Scientist: The target is the Cupin 2 conserved barrel domain protein from Synergistales: MIRKFHDMTPVRRENLQGGDGGSWNRYAIAPHDDLDGSHFRMIGTIRLDPGASVGEHEHLTNEELYVIMEGEGLYTEDGVEHKVSPGDMLVLQRGHSHSIRNVGKGHLTFLAVIVD

The starting nanobody is: EVQLVESGGGLVQPGGSLTLSCAASGFTFSDFDFAWYRQAPGKKRELVALINTRGRIHYMDSVKGRFTISRDNAKNSVYLQMNSLRAEDTAVYYCAAARLDLVDEGFYWGQGTLVTVSS

Folding the sequences together gives this model.
């Protein structure tokens, strides 16, 4: 399957996972898509506005990867803060929690992938 | 509102069997992934088994071949069949339910049921 950038309509989201501000999200695989036999639950990019965040949440039945593409973030995993920047890969296994905040002046853009 | 009620824990000898049950109520059962977690004293809580909305099942390595997770839509219940129990399986077992959503998270925990494996 191939999803071209111009074929992924941006979706506005506010207060993801109880966080602050909003984002523009583009999905190759949306959370409700029916992908027969696939282990992917979601694949997309999240572009957080300045000061915005994805609120702290736990992954009970899946794992999540973030890959930072643009900007500067503050990533918290199980209560421990980490500064993150483009190229960083952030892996959250089942039973752990995380959040991420845009601490830069521009947008914070990252790839997000959720797998079974 | 989702409610999760575990039952079936108890004292069992090594090599024995138990069936844990998790009764879910308050909405459409098929919208949720379910998992069993366990926590032994002084240990971190760990995933034991899960069954997602697509019917995909995952087990931790130490329980593969001994434990079986299943769901029963007619009873809105999730089960963990535990066979060939070992002392290291002693823990409080928790049912968890989660719905994947980009905007709102929906996850719930039961109160736990104690399993003790002792000779």
């Amino acid at each position: 399957m191939i999803r071209k950038f111009h074929d992924m309509t941006p979706v506005r989201r506010e207060n993801l996972q109880g966080g602050d501000g909003g984002s523009w999200n583009r999905y190759a695989i949306a959370p409700h898509d029916d992908l027969d036999g696939s282990h992917f639950r979601m694949i997309g990019t999240i572009r957080l506005d300045p000061g915005a965040s994805v609120g702290e949440h736990e992954h009970l039945t899946n794992e999540e990867l973030y890959v930072i593409m643009e900007g500067e973030g503050l990533y918290t995993e199980d209560g421990v803060e980490h500064k993150v920047s483009p190229g960083d890969m952030l892996v959250l296994q089942r039973g752990h929690s995380h959040s991420i905040r845009n601490v830069g002046k521009g947008h914070l853009t990252f790839l997000a992938v959720i797998v079974d | 509102e989702v409610q999760l009620v575990e039952s079936g824990g108890g004292l069992v000898q090594p090599g024995g069997s138990l069936t844990l049950s998790c009764a879910a109520s308050g909405f459409t059962f098929s919208d949720f992934d379910f998992a069993w977690y366990r926590q032994a004293p002084g240990k971190k809580r760990e995933l034991v088994a899960l069954i997602n909305t697509r019917g995909r099942i995952h087990y931790m390595d130490s329980v593969k071949g001994r434990f079986t997770i299943s769901r029963d839509n007619a009873k809105n219940s999730v089960y963990l069949q535990m066979n060939s129990l070992r002392a290291e399986d002693t823990a409080v077992y928790y049912c968890a339910a989660a719905r994947l959503d980009l905007v709102d998270e929906g996850f719930y925990w039961g109160q736990g049921t104690l399993v003790t494996v002792s000779s």

Colleague: All structures and binding changes here are computed predictions, not measurements.

Scientist: What does methionine in place of the binder's Leu102, in CDR3, do?

Colleague: The predicted effect is neutral. Methionine keeps leucine's contact with target Pro31 and trades target Tyr27 for Met42, apparently an even exchange.

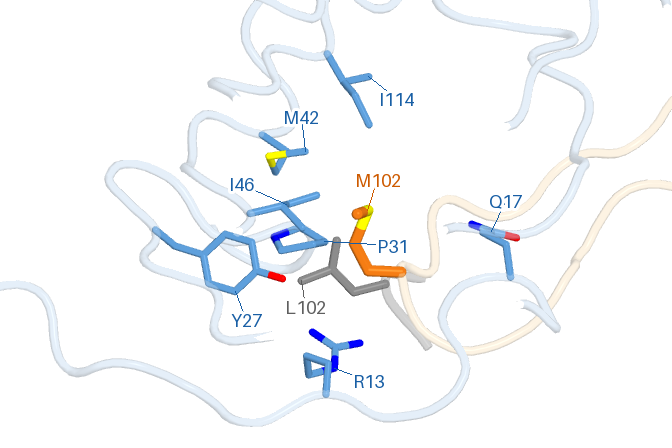
Methionine (orange) in place of Leu102 (gray), with target residues including Tyr27, Pro31 and Met42 in blue. In every panel, a dashed line is a polar contact in that particular model; the text counts only contacts that most of the models share.

Scientist: And tyrosine in place of Arg54, in the binder's CDR2?

Colleague: That is computed to be unfavorable. Both residues hydrogen-bond to the backbone of target Asp33, and tyrosine removes a positive charge close to target Arg41, so the contacts don't explain the loss.

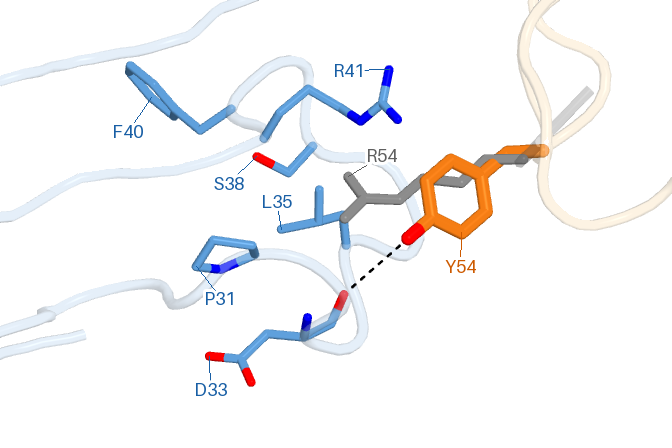
Tyrosine in place of Arg54, near target Asp33 and Arg41.

Scientist: What about phenylalanine in place of the binder's Leu102?

Colleague: Predicted binding is essentially unchanged. The ring keeps target Tyr27 and Pro31 and also reaches Arg13 and Ala30. This position seems to accept various hydrophobic side chains without rewarding size.

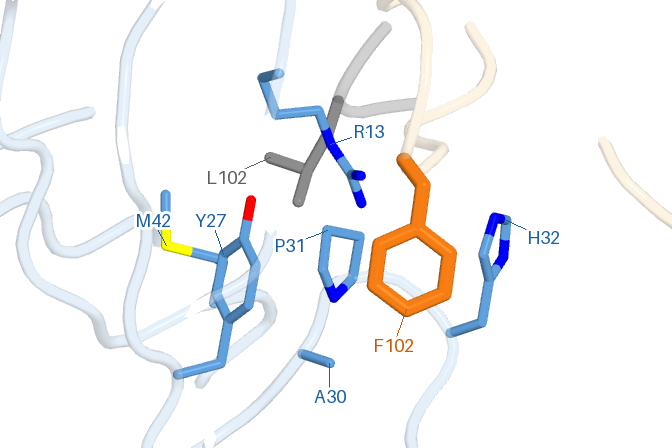
Phenylalanine in place of Leu102, with target Arg13, Tyr27, Ala30 and Pro31.

Scientist: Tryptophan in place of Thr53, in CDR2?

Colleague: It is computed to be neutral. Threonine only grazes target Arg41, whereas tryptophan rests against target His32. Losses elsewhere, including the salt bridge from binder Arg56 to target Asp116, may cancel that gain.

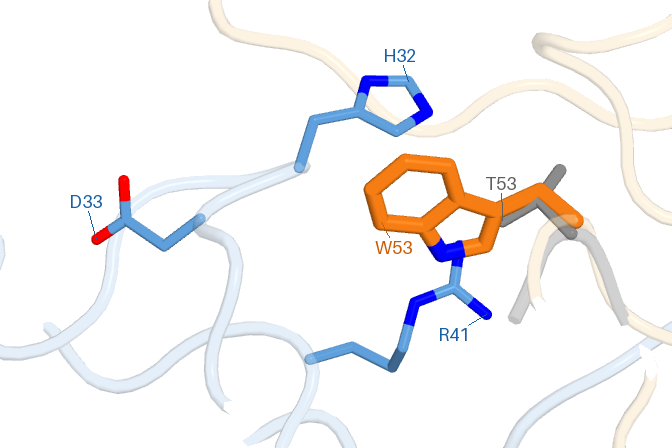
Tryptophan in place of Thr53, near target His32 and Arg41.

Scientist: How does glutamine in place of Leu50, also in CDR2, fare?

Colleague: The predicted effect is strongly negative. Leucine lies against target Thr61 and Arg94, and with glutamine the binder cannot be placed reliably. A polar amide is probably a poor substitute for that nonpolar packing.

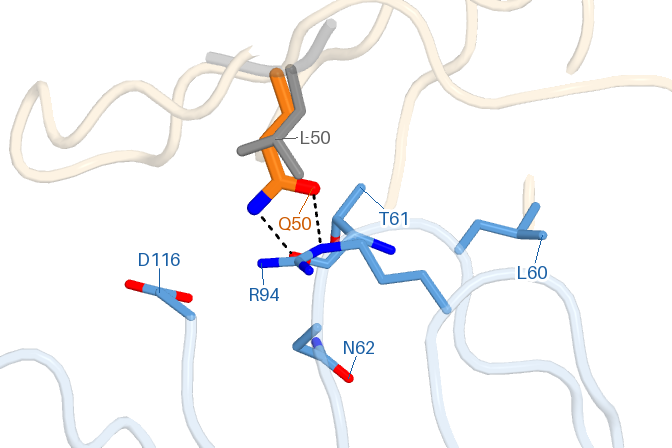
Glutamine in place of Leu50, near target Thr61 and Arg94.

Scientist: And phenylalanine in place of Asn52, in the same loop?

Colleague: This variant is computed to be highly unfavorable. Asparagine hydrogen-bonds to target Asp116, which a bulky nonpolar ring cannot do. That may be why no dependable binding arrangement emerges.

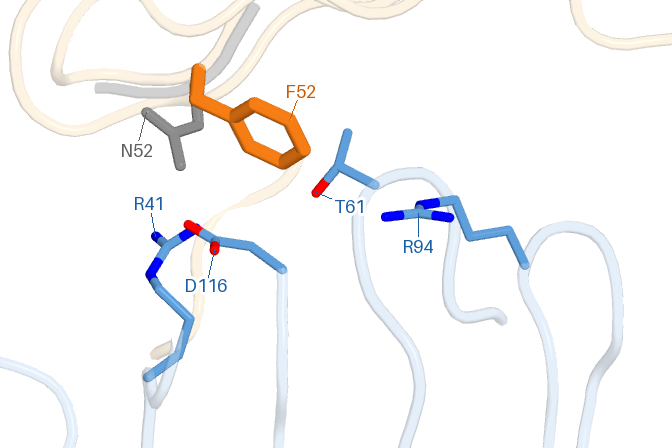
Phenylalanine in place of Asn52, with target Thr61 and Asp116.

Scientist: What happens with tyrosine in place of His58, in CDR2?

Colleague: The predicted effect is negligible. Either ring merely brushes target Arg94, so little seems to be at stake.

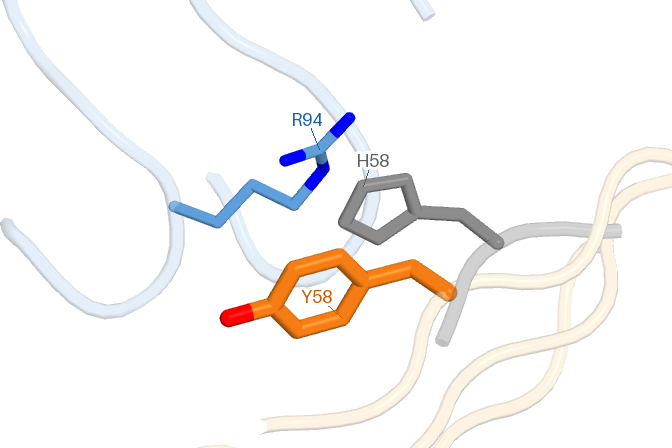
Tyrosine in place of His58, beside target Arg94.

Scientist: Lysine in place of Ala97, in CDR3?

Colleague: Here the predicted effect is negative. Alanine lightly touches target Leu60, while lysine finds no stable partner and the binder shifts, perhaps to accommodate the long charged chain. Binder Asn52 and Arg56 gain contact with target Thr61, but binder Asp33 loses it, and framework Tyr37 loses its hydrogen bond to the backbone of target Leu60.

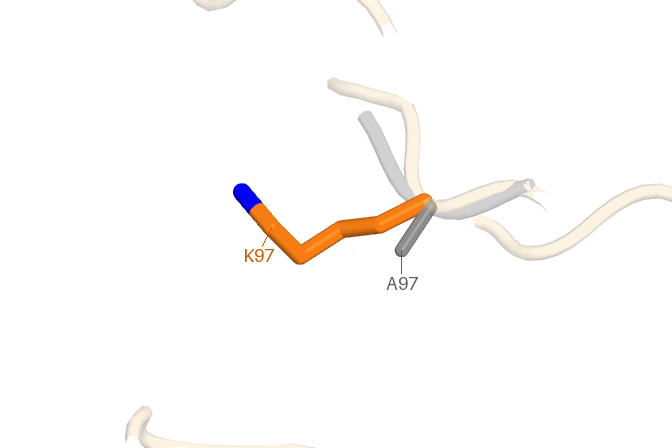
Lysine in place of Ala97, with the old binder laid onto the new pose.

Scientist: What about leucine in place of Ala35, in CDR1?

Colleague: That mutation is computed to be very unfavorable. Alanine just reaches target Thr61, and with leucine the binder's placement becomes uncertain, suggesting too little room. The starting sequence remains the best design so far.

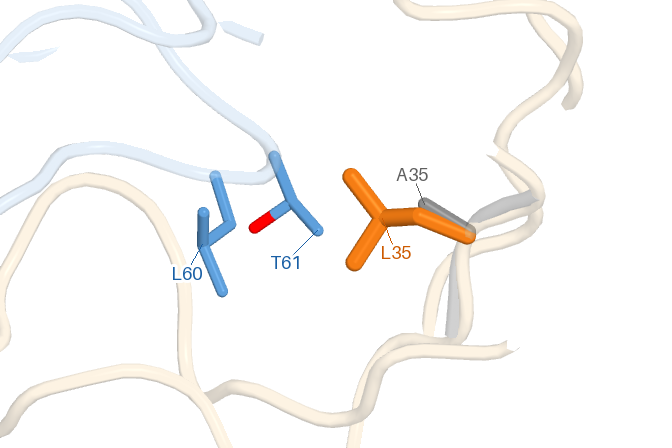
Leucine in place of Ala35, laid onto the earlier design's pose, near target Leu60 and Thr61.

Scientist: And asparagine in place of Glu105, in CDR3?

Colleague: The predicted effect is positive, making this the best design so far. Glutamate skims target Gln17, Glu56, His57 and Glu58. Asparagine settles against Gln17, which now hydrogen-bonds to the binder's backbone at Asn105 and Val103. Removing a negative charge near the target's glutamates plausibly helps.

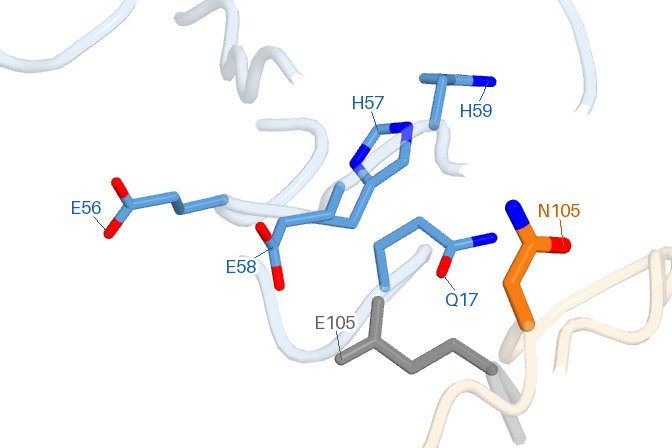
Asparagine in place of Glu105, with target Gln17, Glu56, His57 and Glu58.

Scientist: Keeping Asn105, what about serine in place of Phe34, in CDR1, together with glutamine in place of Leu50?

Colleague: The pair is computed to be strongly unfavorable. Serine loses phenylalanine's faint contact with target Thr61. Glutamine hydrogen-bonds to target Arg94 and the Thr61 backbone, but leucine's packing against Arg94 goes, as does binder Arg56's salt bridge. Glutamine alone is already damaging in the starting design, so serine's share is unclear.

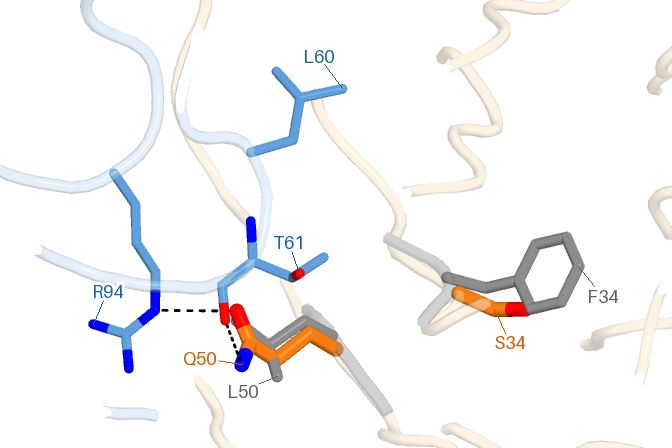
Serine in place of Phe34 and glutamine in place of Leu50, near target Leu60, Thr61 and Arg94.

Scientist: Alanine in place of the binder's Asp33, in CDR1?

Colleague: The predicted effect is large and negative. Alanine still touches target Thr61, but lacks aspartate's hydrogen bond to it and the salt bridge with target Arg41. Those polar interactions appear to be what matters here.

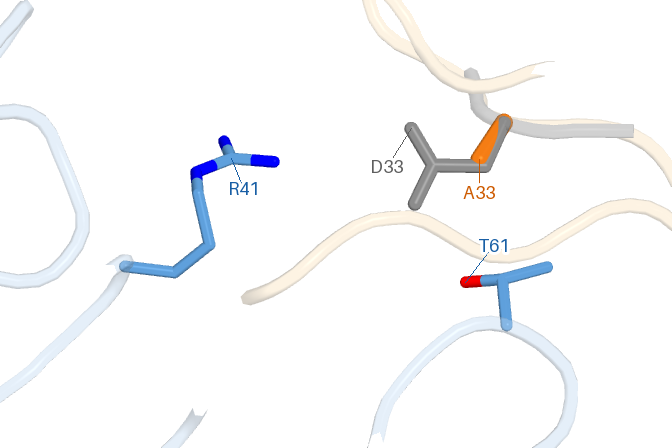
Alanine in place of binder Asp33, with target Arg41 and Thr61.

Scientist: How about methionine in place of Asp104, in CDR3?

Colleague: It is computed to make no real difference, so aspartate stays. Methionine leans on target Gln17, which aspartate hardly reaches, but that extra contact seems to add little.

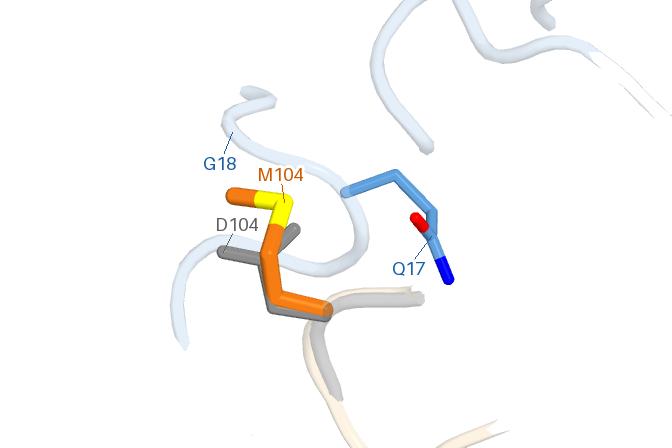
Methionine in place of Asp104, near target Gln17 and Gly18.

Scientist: And glycine in place of Asp101, in that loop too?

Colleague: This is computed to be favorable and becomes the best design so far. Neither residue touches the target much. Elsewhere, binder Asp104 gains hydrogen bonds to the target backbone at Gln17 and Gly18, as binder Arg56 does at Ser38, although some packing is lost, including binder Leu102 against target Tyr27. Glycine's flexibility may let the loop settle differently.

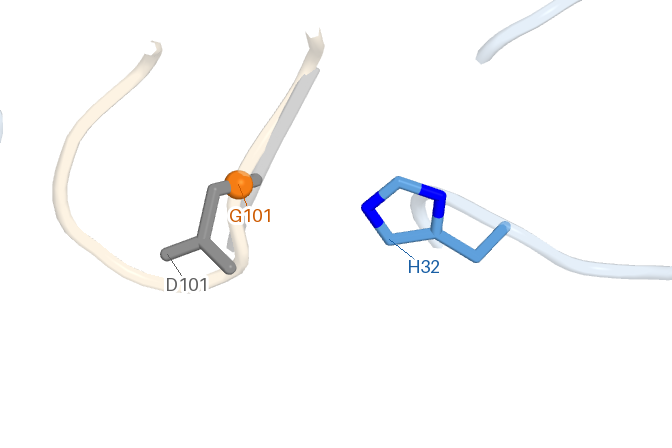
Glycine in place of Asp101, near target His32.

Scientist: With Gly101 kept, what do leucine in place of Gly106 and leucine in place of Phe107 do in CDR3?

Colleague: Their predicted effect is positive, and both carry forward in the best design so far. Position 106 has no lasting target contact before or after. Leu107 keeps phenylalanine's contact with target Leu60 while giving up His57 and Glu58, and binder Tyr37 gains packing against Leu60. The fit there may be snugger, but neither mutation can be credited alone.

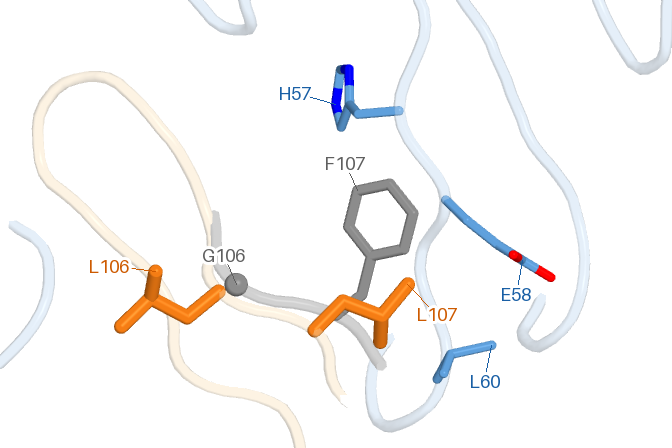
Leucines in place of Gly106 and Phe107, with target His57, Glu58 and Leu60.

Scientist: Lysine in place of the binder's Arg54?

Colleague: The predicted effect is neutral, so arginine stays. In this design arginine hydrogen-bonds to the backbone of target Ser38 and Phe40, close to the like charge of Arg41. Lysine instead forms a salt bridge with target Asp34, seemingly a fair trade.

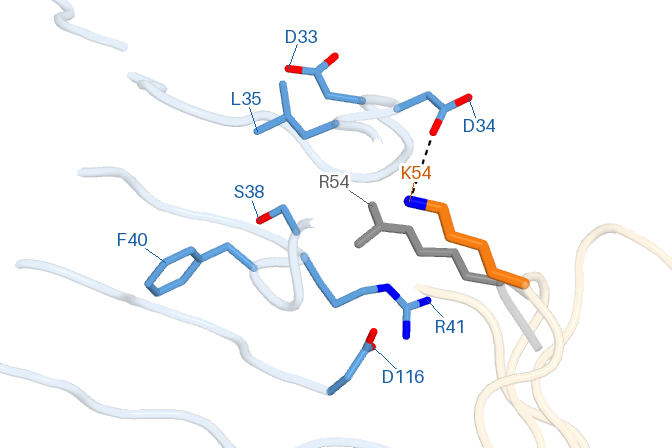
Lysine in place of Arg54, with target Asp34, Ser38, Phe40 and Arg41.

Scientist: What about tyrosine in place of the binder's Asp33, with serine in place of its Asn105?

Colleague: Together they are computed to be highly unfavorable. The modelled complex is too uncertain to show new contacts. Tyrosine cannot replace the salt bridge with target Arg41, and serine may weaken the contact with target Gln17. The alanine variant makes position 33 the likelier cause, but the effects aren't separated.

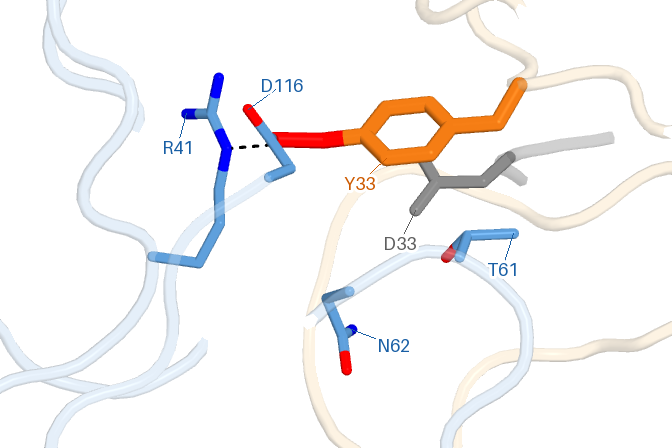
Tyrosine in place of binder Asp33, near target Arg41 and Thr61.

Scientist: Which design is best overall?

Colleague: The one combining Gly101, Asn105, Leu106 and Leu107. It is predicted to bind far better than the start, with a confidently modelled interface.

Its sequence is: EVQLVESGGGLVQPGGSLTLSCAASGFTFSDFDFAWYRQAPGKKRELVALINTRGRIHYMDSVKGRFTISRDNAKNSVYLQMNSLRAEDTAVYYCAAARLGLVDNLLYWGQGTLVTVSS

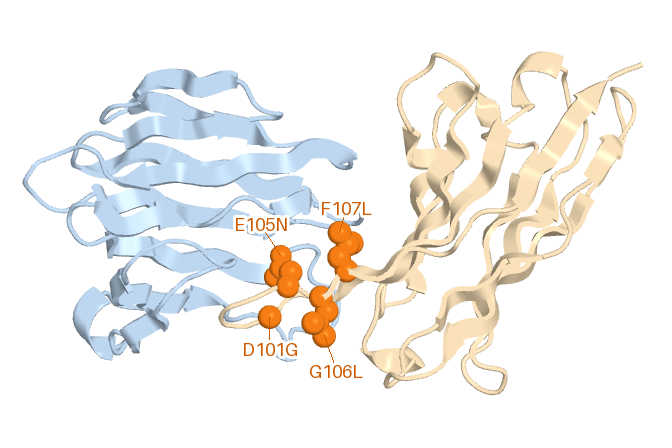
The whole final complex, with the target pale blue, the binder pale orange and side chains that differ from the start as orange spheres.

Scientist: So what does this target want from a binder?

Colleague: The predictions favor an aspartate at binder position 33, facing target Arg41 and Thr61, and a compact hydrogen-bond donor at 52 for target Asp116. They favor nonpolar leucine at 50 against target Thr61 and Arg94, and arginine or lysine over tyrosine at 54. Binder Tyr37, Leu107 and Trp109 gather around target Leu60, and binder Arg56 pairs with target Asp116, though no variant tests those positions individually.

In CDR3, they favor glycine at 101, a hydrophobic residue at 102 beside target Pro31, neutral asparagine at 105 against target Gln17, and the leucine pair at 106 and 107. They argue against removing the acid at 33, making 50 polar, putting a bulky ring at 52, or replacing the small alanines with leucine at 35 or lysine at 97.